# Reading nanobody mutations against a DUF192 protein

The target is a DUF192 domain-containing protein from Halobacteria.

Target sequence: MPRIVHDGGGGDDADARVLATDVTVADSFLARARGLMFRRSFPDGSALVFPFDGAAPRTLHMVCVPFDIDAVWLRGGRVERVARLSAWTGLGRAAADVVIELPAGAADGVRAGDTVRVEDG

Starting nanobody, numbered sequentially along the chain: QLQLVESGGGLVQAGGSMRLSCAASRNIKDDLVGWHRQAPGKQRELVAKILTDFTNYADSVKGRFTISRDNTKNTVYLQMNSLKVEDTAVYYCAARNLNDVPKYWGQGTQVTVSS

All structures and binding changes here are computed predictions, not measurements.

## Design 1: D100N

For predicted binding to the target, is D100N an upgrade or a downgrade?

Result: A downgrade. The mutation removes a negative charge from the binder's CDR3 loop while keeping the side chain's size. Neither version can be placed reliably on the target, so contacts offer no explanation. The starting sequence remains the working design.

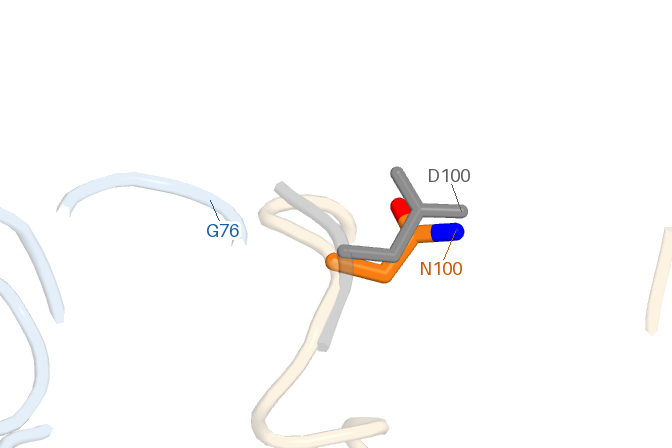
D100N near target Gly76, with the old side chain in gray, the new one in orange and the target in blue. Only one of the repeated predictions is pictured each time, with dashes for its possible hydrogen bonds; the description keeps to bonds found in a majority of the models.

## Design 2: N99S

Is the N99S variant predicted to be a poorer binder than the working design?

Result: Yes, a poorer one. Serine keeps this CDR3 position polar but has a shorter reach than asparagine. The binding mode stays uncertain, leaving the cause open, and Asn99 is retained.

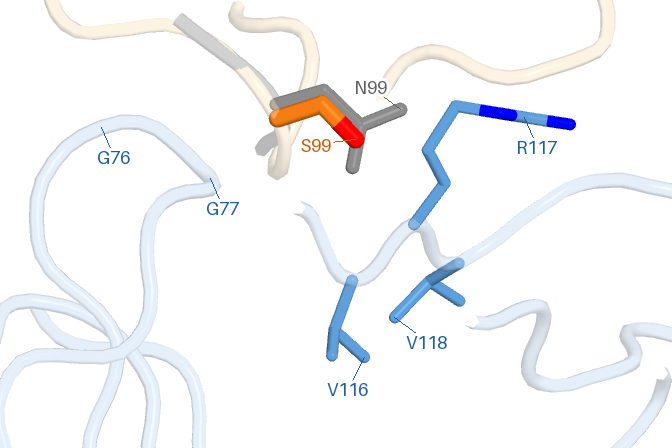
N99S beside target Gly76, Gly77 and Val116 to Val118.

## Design 3: L98Y

Is L98Y harmful or helpful in the model?

Result: Harmful, apparently. An aliphatic CDR3 side chain becomes a larger aromatic one with a polar tip. Without a trustworthy placement for either, size and polarity cannot be told apart as causes. The binder keeps Leu98.

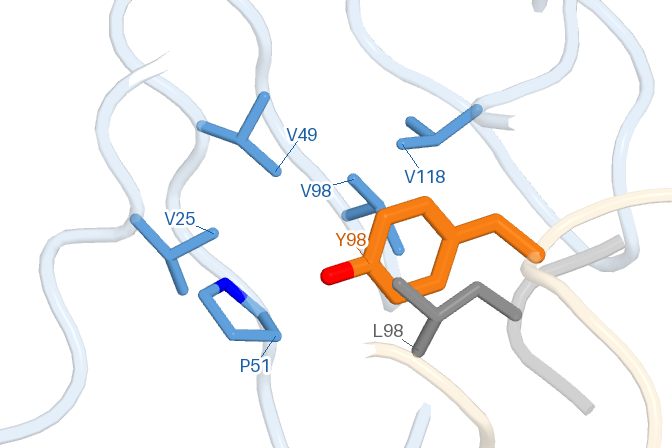
L98Y with target Val25, Val49, Pro51, Val98 and Val118.

## Design 4: R96Y

Is R96Y expected to strengthen binding?

Result: No, it is predicted to weaken it. CDR3 trades a flexible, positively charged side chain for a neutral ring. Both complexes are too uncertain to interpret, and Arg96 stays.

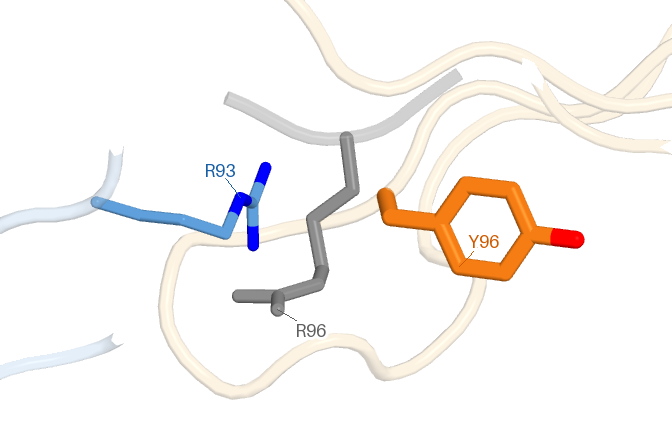
R96Y near target Arg93, with the old binder laid onto the new pose.

## Design 5: D100L

How does D100L alter the way the binder recognises the target?

Result: Predicted recognition worsens. A hydrophobic replacement for the binder's Asp100 loses ground, as the polar one does. Both remove a negative charge, but no dependable structure ties that charge to a partner. The mutation is dropped.

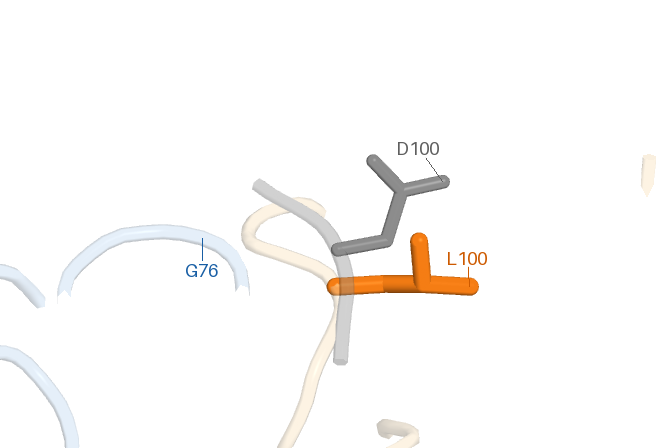
D100L beside target Gly76.

## Design 6: D30P/N99S

Does D30P/N99S give the target a stronger partner than the working design?

Result: No, a weaker one in the prediction. Proline restricts the CDR1 backbone, while serine shortens position 99 in CDR3. The placement is still unresolved, and since N99S is unfavorable alone, proline's share is unclear. Neither is kept.

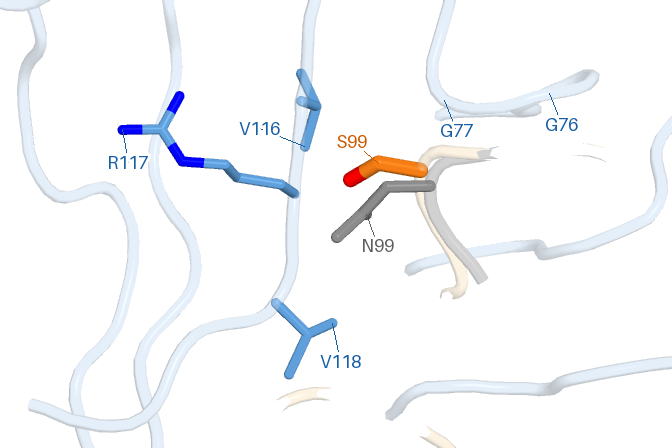
N99S with target Gly76, Gly77 and Val116 to Val118.

## Design 7: N99E

For modelled binding, is N99E an upgrade or a downgrade?

Result: A downgrade. Glutamate adds length and negative charge to CDR3. Again no credible binding mode emerges to explain the loss, and the working design is still the starting sequence.

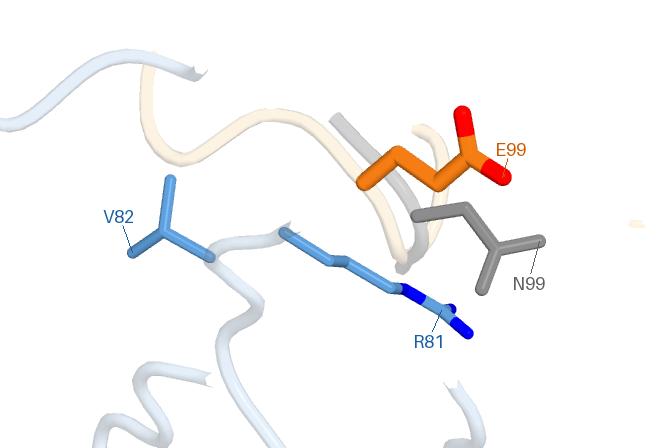
N99E near target Arg81 and Val82, with the old binder overlaid on the new pose.

## Design 8: F54W

Is the F54W variant a poorer binder than the working design?

Result: No, it is predicted to be a far better one. With phenylalanine at this CDR2 position, the nanobody has no well-defined place on the target. With tryptophan it has one, and Trp54 rests against target Val25, Ala26 and Pro51, all in strands.

The larger indole ring plausibly covers this nonpolar patch more fully and anchors the loop. F54W enters the working design.

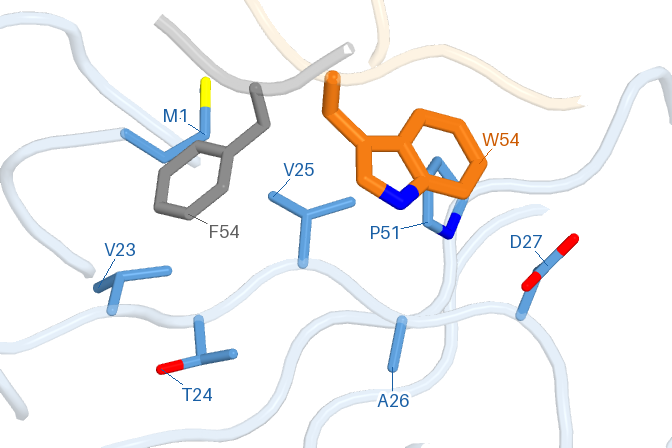
F54W with target Met1, Val23 to Asp27 and Pro51.

## Design 9: N56Y

Is N56Y harmful or helpful to predicted binding?

Result: Very harmful, apparently. In CDR2, Asn56 lies against target Asp27 and hydrogen-bonds to it. With tyrosine, the model loses its clear view of the complex. A compact amide probably meets the aspartate at a distance that a long aromatic side chain cannot match. Asn56 stays.

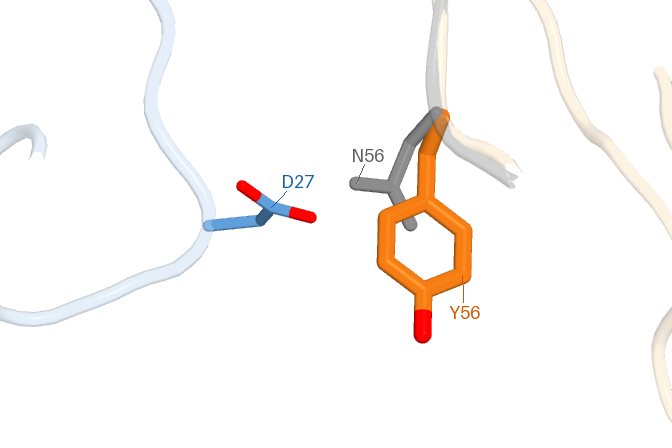
N56Y beside target Asp27, with the variant laid onto the earlier design's pose.

## Design 10: N56V/N99P

Is N56V/N99P likely to strengthen binding?

Result: No, it is predicted to weaken it greatly. The binder's Asn56 bonds to target Asp27, while its Asn99 leans on target Arg117 and hydrogen-bonds to the backbone of Val118. The variant cannot be positioned with confidence.

Neither new side chain can form hydrogen bonds, and proline also constrains the loop. Either mutation could be responsible, and both are discarded.

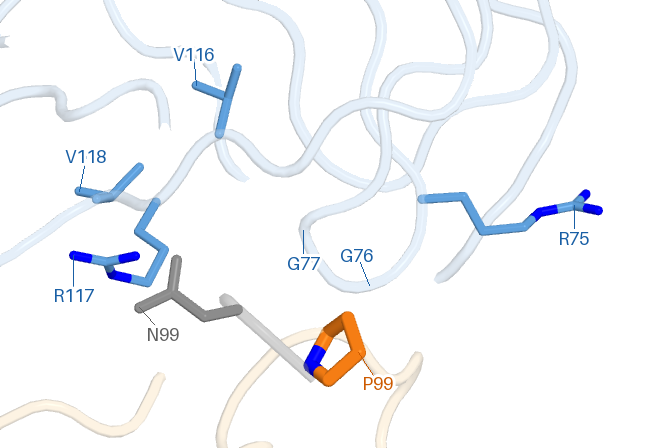
N99P overlaid on the earlier design's pose, with target Arg75 to Gly77 and Val116 to Val118.

## Design 11: R96H

How does R96H change recognition of the target?

Result: Modelled recognition worsens. The binder's Arg96 lies against target Asp97, forms a salt bridge with it, and hydrogen-bonds to the backbones of target Phe52, Asp53 and Asp97. With histidine the nanobody sits differently, and His96 only grazes target Arg93.

Shorter and mostly uncharged, histidine seems a poor match for this acidic patch. Arg96 is retained.

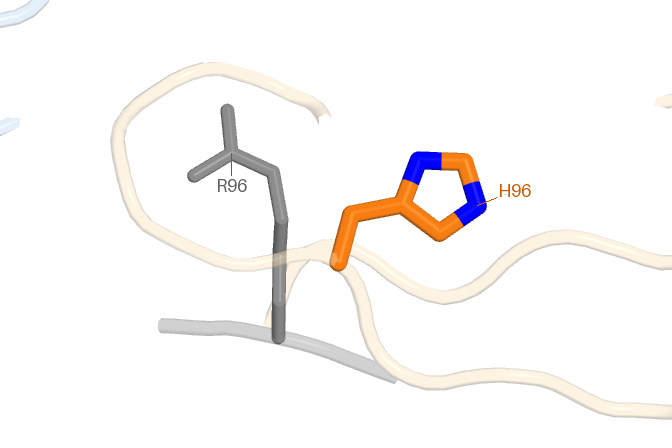
R96H with the old binder laid onto the new pose and no target residue close enough to draw.

## Design 12: D100E

Does D100E offer the target a stronger partner than the working design?

Result: Yes, a stronger one by prediction. The binder's Asp100 brushes target Gly76 and Gly77. Glutamate keeps the charge, adds one methylene, and lightly reaches target Asp97 as well. Such faint contacts, the new one with another acid, do not explain the gain. D100E joins F54W in the working design.

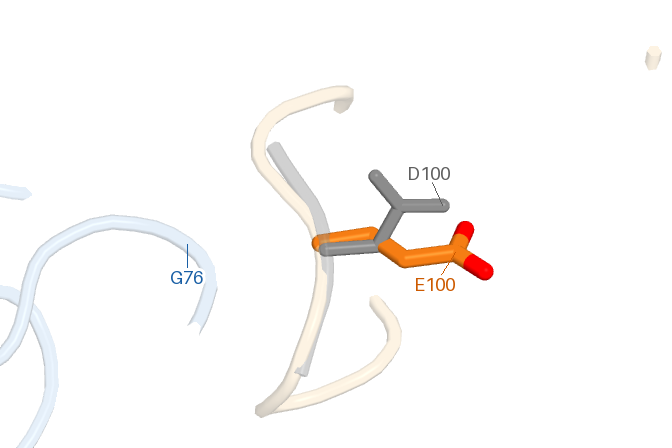
D100E beside target Gly76.

## Design 13: N56I

Is N56I an upgrade or a downgrade for computed binding?

Result: A large downgrade. In the working design, Asn56 hydrogen-bonds to target Asp27 and the backbone of Ser28, and nestles against target Asp27 and Phe29. Isoleucine leaves the binding mode undefined and is rejected.

Tyrosine and isoleucine differ in shape, yet both fare badly here. That suggests the site depends on a small hydrogen-bonding group, for which hydrophobic bulk is no substitute.

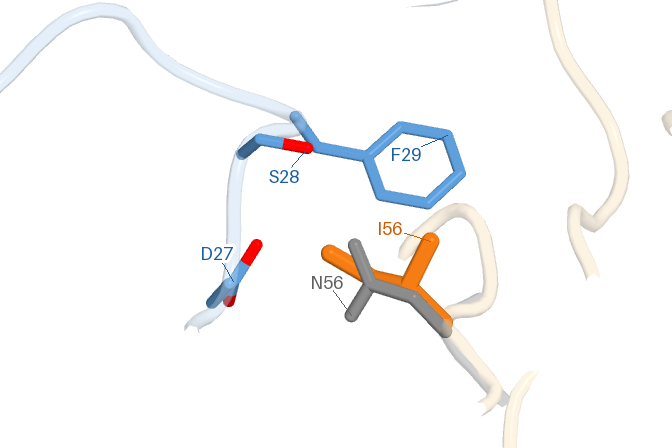
N56I with target Asp27, Ser28 and Phe29, the variant overlaid on the earlier design's pose.

## Design 14: W54V/Y57E

Does W54V/Y57E make a poorer binder than the working design?

Result: Yes, a far poorer one in the model. In CDR2, Trp54 covers target Val25, Ala26 and Pro51, whereas Val54 meets target Pro2 in a shifted pose. The binder's Tyr57 skims target Phe29, and Glu57 finds no lasting partner.

The binder also loses hydrogen bonds from His36 to target Asp53 and from Lys49 to target Ser28, plus Leu46's contact with target Phe29. New contacts from Leu51 and Thr52 to target Pro2, and a bond from Asp30 to the target's Asp120 backbone, do not compensate. Losing the indole is a plausible cause, though the pair does not isolate it. Neither mutation is kept.

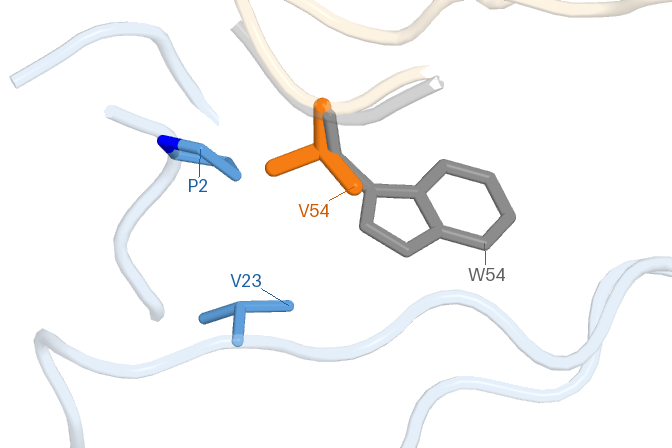
W54V near target Pro2 and Val23, with the old binder laid onto the new pose.

## Design 15: T52F/R96K

Is T52F/R96K predicted to be harmful or helpful?

Result: Helpful, apparently. In CDR2, Thr52 scarcely reaches target Asp120, whereas the new phenylalanine fits against target Pro2, Val118, Glu119 and Asp120. In CDR3, Lys96 gives up arginine's backbone hydrogen bonds but preserves the salt bridge to target Asp97, lying against both it and target Asp53.

In CDR1, Lys29 and Asp30 gain hydrogen bonds to the target's Asp120 backbone. Asp30 also settles against target Glu119 and sheds a close like-charge encounter with Asp120. The binder's His36 loses its bond to target Asp53, and Leu46 its contact with target Phe29.

The ring may fill space that threonine leaves empty while lysine maintains the charge pairing, but neither can be credited alone. Both enter the working design.

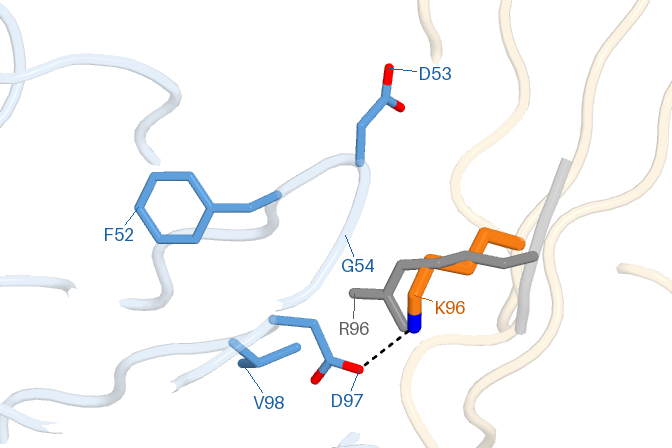
R96K with target Phe52, Asp53, Gly54, Asp97 and Val98.

## Design 16: L51W/N99D

Is L51W/N99D expected to strengthen binding?

Result: No, predicted binding falls sharply. In CDR2, Leu51 sits against target Val25 and Pro51, and in CDR3, Asn99 engages target Arg117 and the Val118 backbone. The variant has no reliable placement.

Tryptophan may crowd leucine's space. Aspartate might look attractive beside an arginine, but it lacks asparagine's hydrogen-bond donor. The two effects cannot be separated, and the pair is dropped.

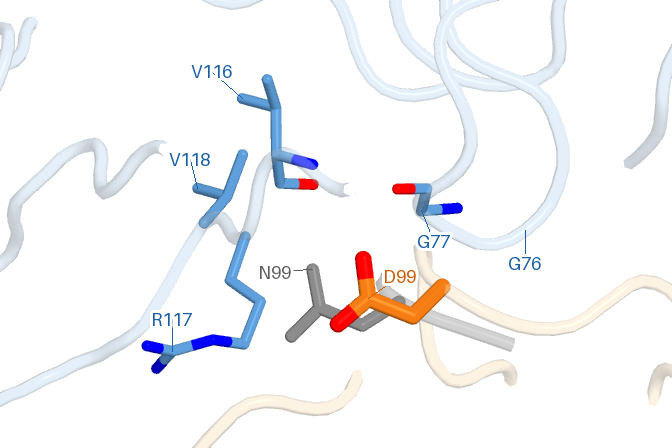
N99D laid onto the earlier design's pose, with target Gly76, Gly77 and Val116 to Val118.

## Design 17: V101K

How does V101K affect the binder's recognition of the target?

Result: Predicted recognition is essentially unchanged. Val101 in CDR3 makes only glancing contact with target Gly76 and Asp97. Lysine brings a positive charge near target Arg75 at no evident cost, perhaps because a flexible side chain at the interface's edge can move aside. Val101 stays.

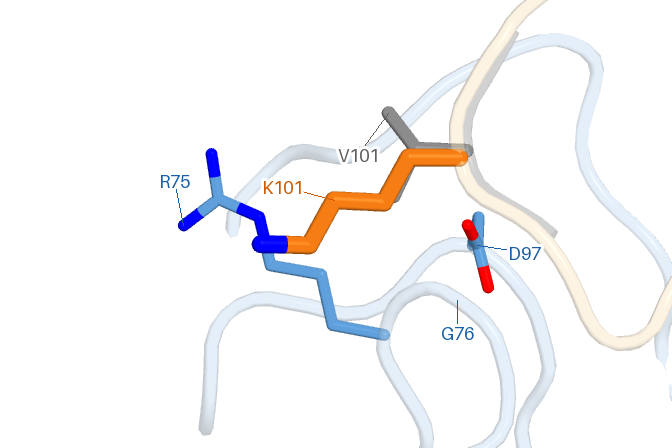
V101K with target Arg75, Gly76 and Asp97.

## Design 18: K29H

Does K29H give the target a stronger partner than the working design?

Result: No, a weaker one in the model. Lys29 in CDR1 hydrogen-bonds to the backbone of target Asp120, while histidine merely rests against that residue. The binder's Lys96 also loses its contact with target Asp53. The missing bond and this more distant loss may both contribute, and Lys29 is kept.

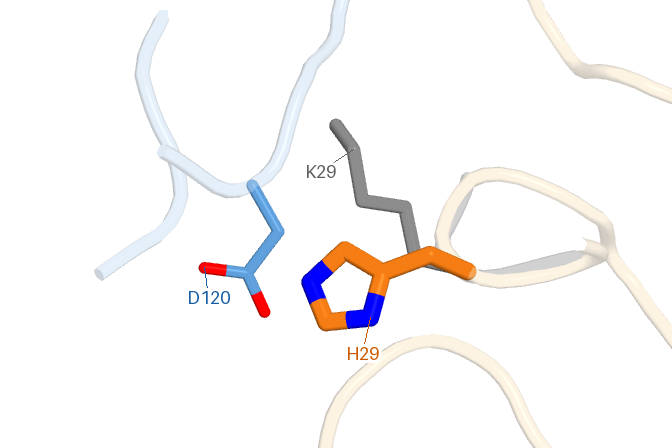
K29H beside target Asp120.

## Design 19: V101A

For predicted binding, is V101A an upgrade or a downgrade?

Result: Neither; a sideways move. Alanine brushes target Gly76 and Asp97 just as valine does. With both a smaller and a longer side chain tolerated, binder position 101 appears to contribute little. The working design keeps valine.

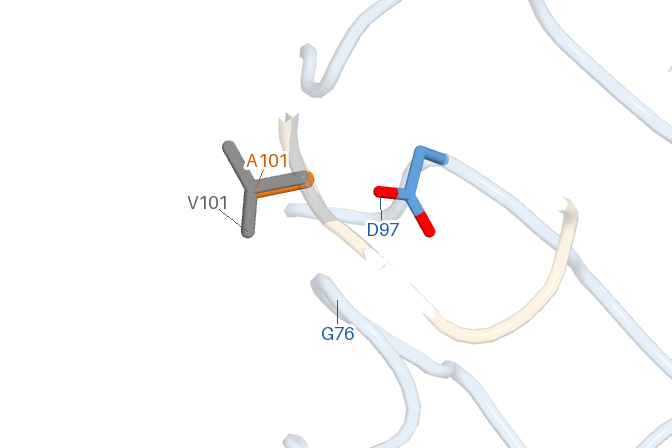
V101A with target Gly76 and Asp97.

## What this target wants from a binder

The best design overall carries T52F/F54W/R96K/D100E. It has a confidently modelled interface and is predicted to bind far better than the start.

Final sequence: QLQLVESGGGLVQAGGSMRLSCAASRNIKDDLVGWHRQAPGKQRELVAKILFDWTNYADSVKGRFTISRDNTKNTVYLQMNSLKVEDTAVYYCAAKNLNEVPKYWGQGTQVTVSS

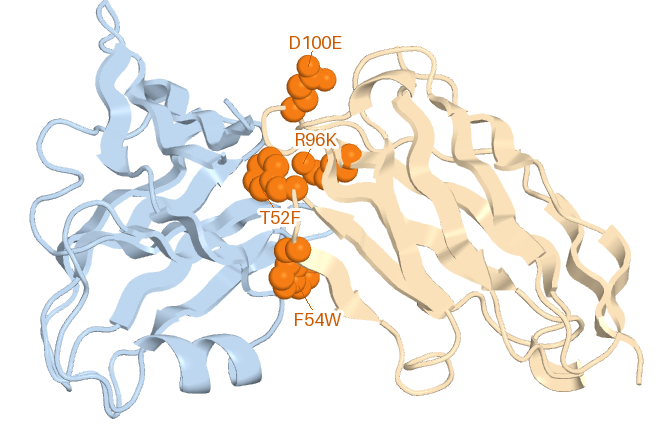
The whole final complex, with the target in pale blue, the binder in pale orange and the side chains that differ from the start as orange spheres.

The predictions favor hydrophobic side chains laid against the target's strands. Tryptophan at binder position 54 has the clearest support, and in the final complex it meets target Val25 and Asp27. Beside it, Leu51 covers target Val25 and Pro51, and the binder's Phe52, tested only together with Lys96, spans target Pro2 and Val118 to Asp120. From CDR3, Leu98 adds contact with target Val98 and Val118.

Around this patch, they favor specific polar partners. The binder's Asn56 bonds to target Asp27, Asn99 to the target's Val118 backbone, and Lys29 and Asp30 to its Asp120 backbone. Long, positive side chains suit the acidic patch, where Lys96 pairs with target Asp97 and Lys103 with target Asp53. Glutamate is preferred at binder position 100 for reasons the contacts leave unclear, while position 101 tolerates both replacements tried.

The predictions argue against replacing Asn56 or Asn99, putting histidine or tyrosine at 96, neutralising 100, or introducing His29 or Tyr98. Shrinking Trp54 and enlarging Leu51 also look risky, although each is seen only alongside another mutation.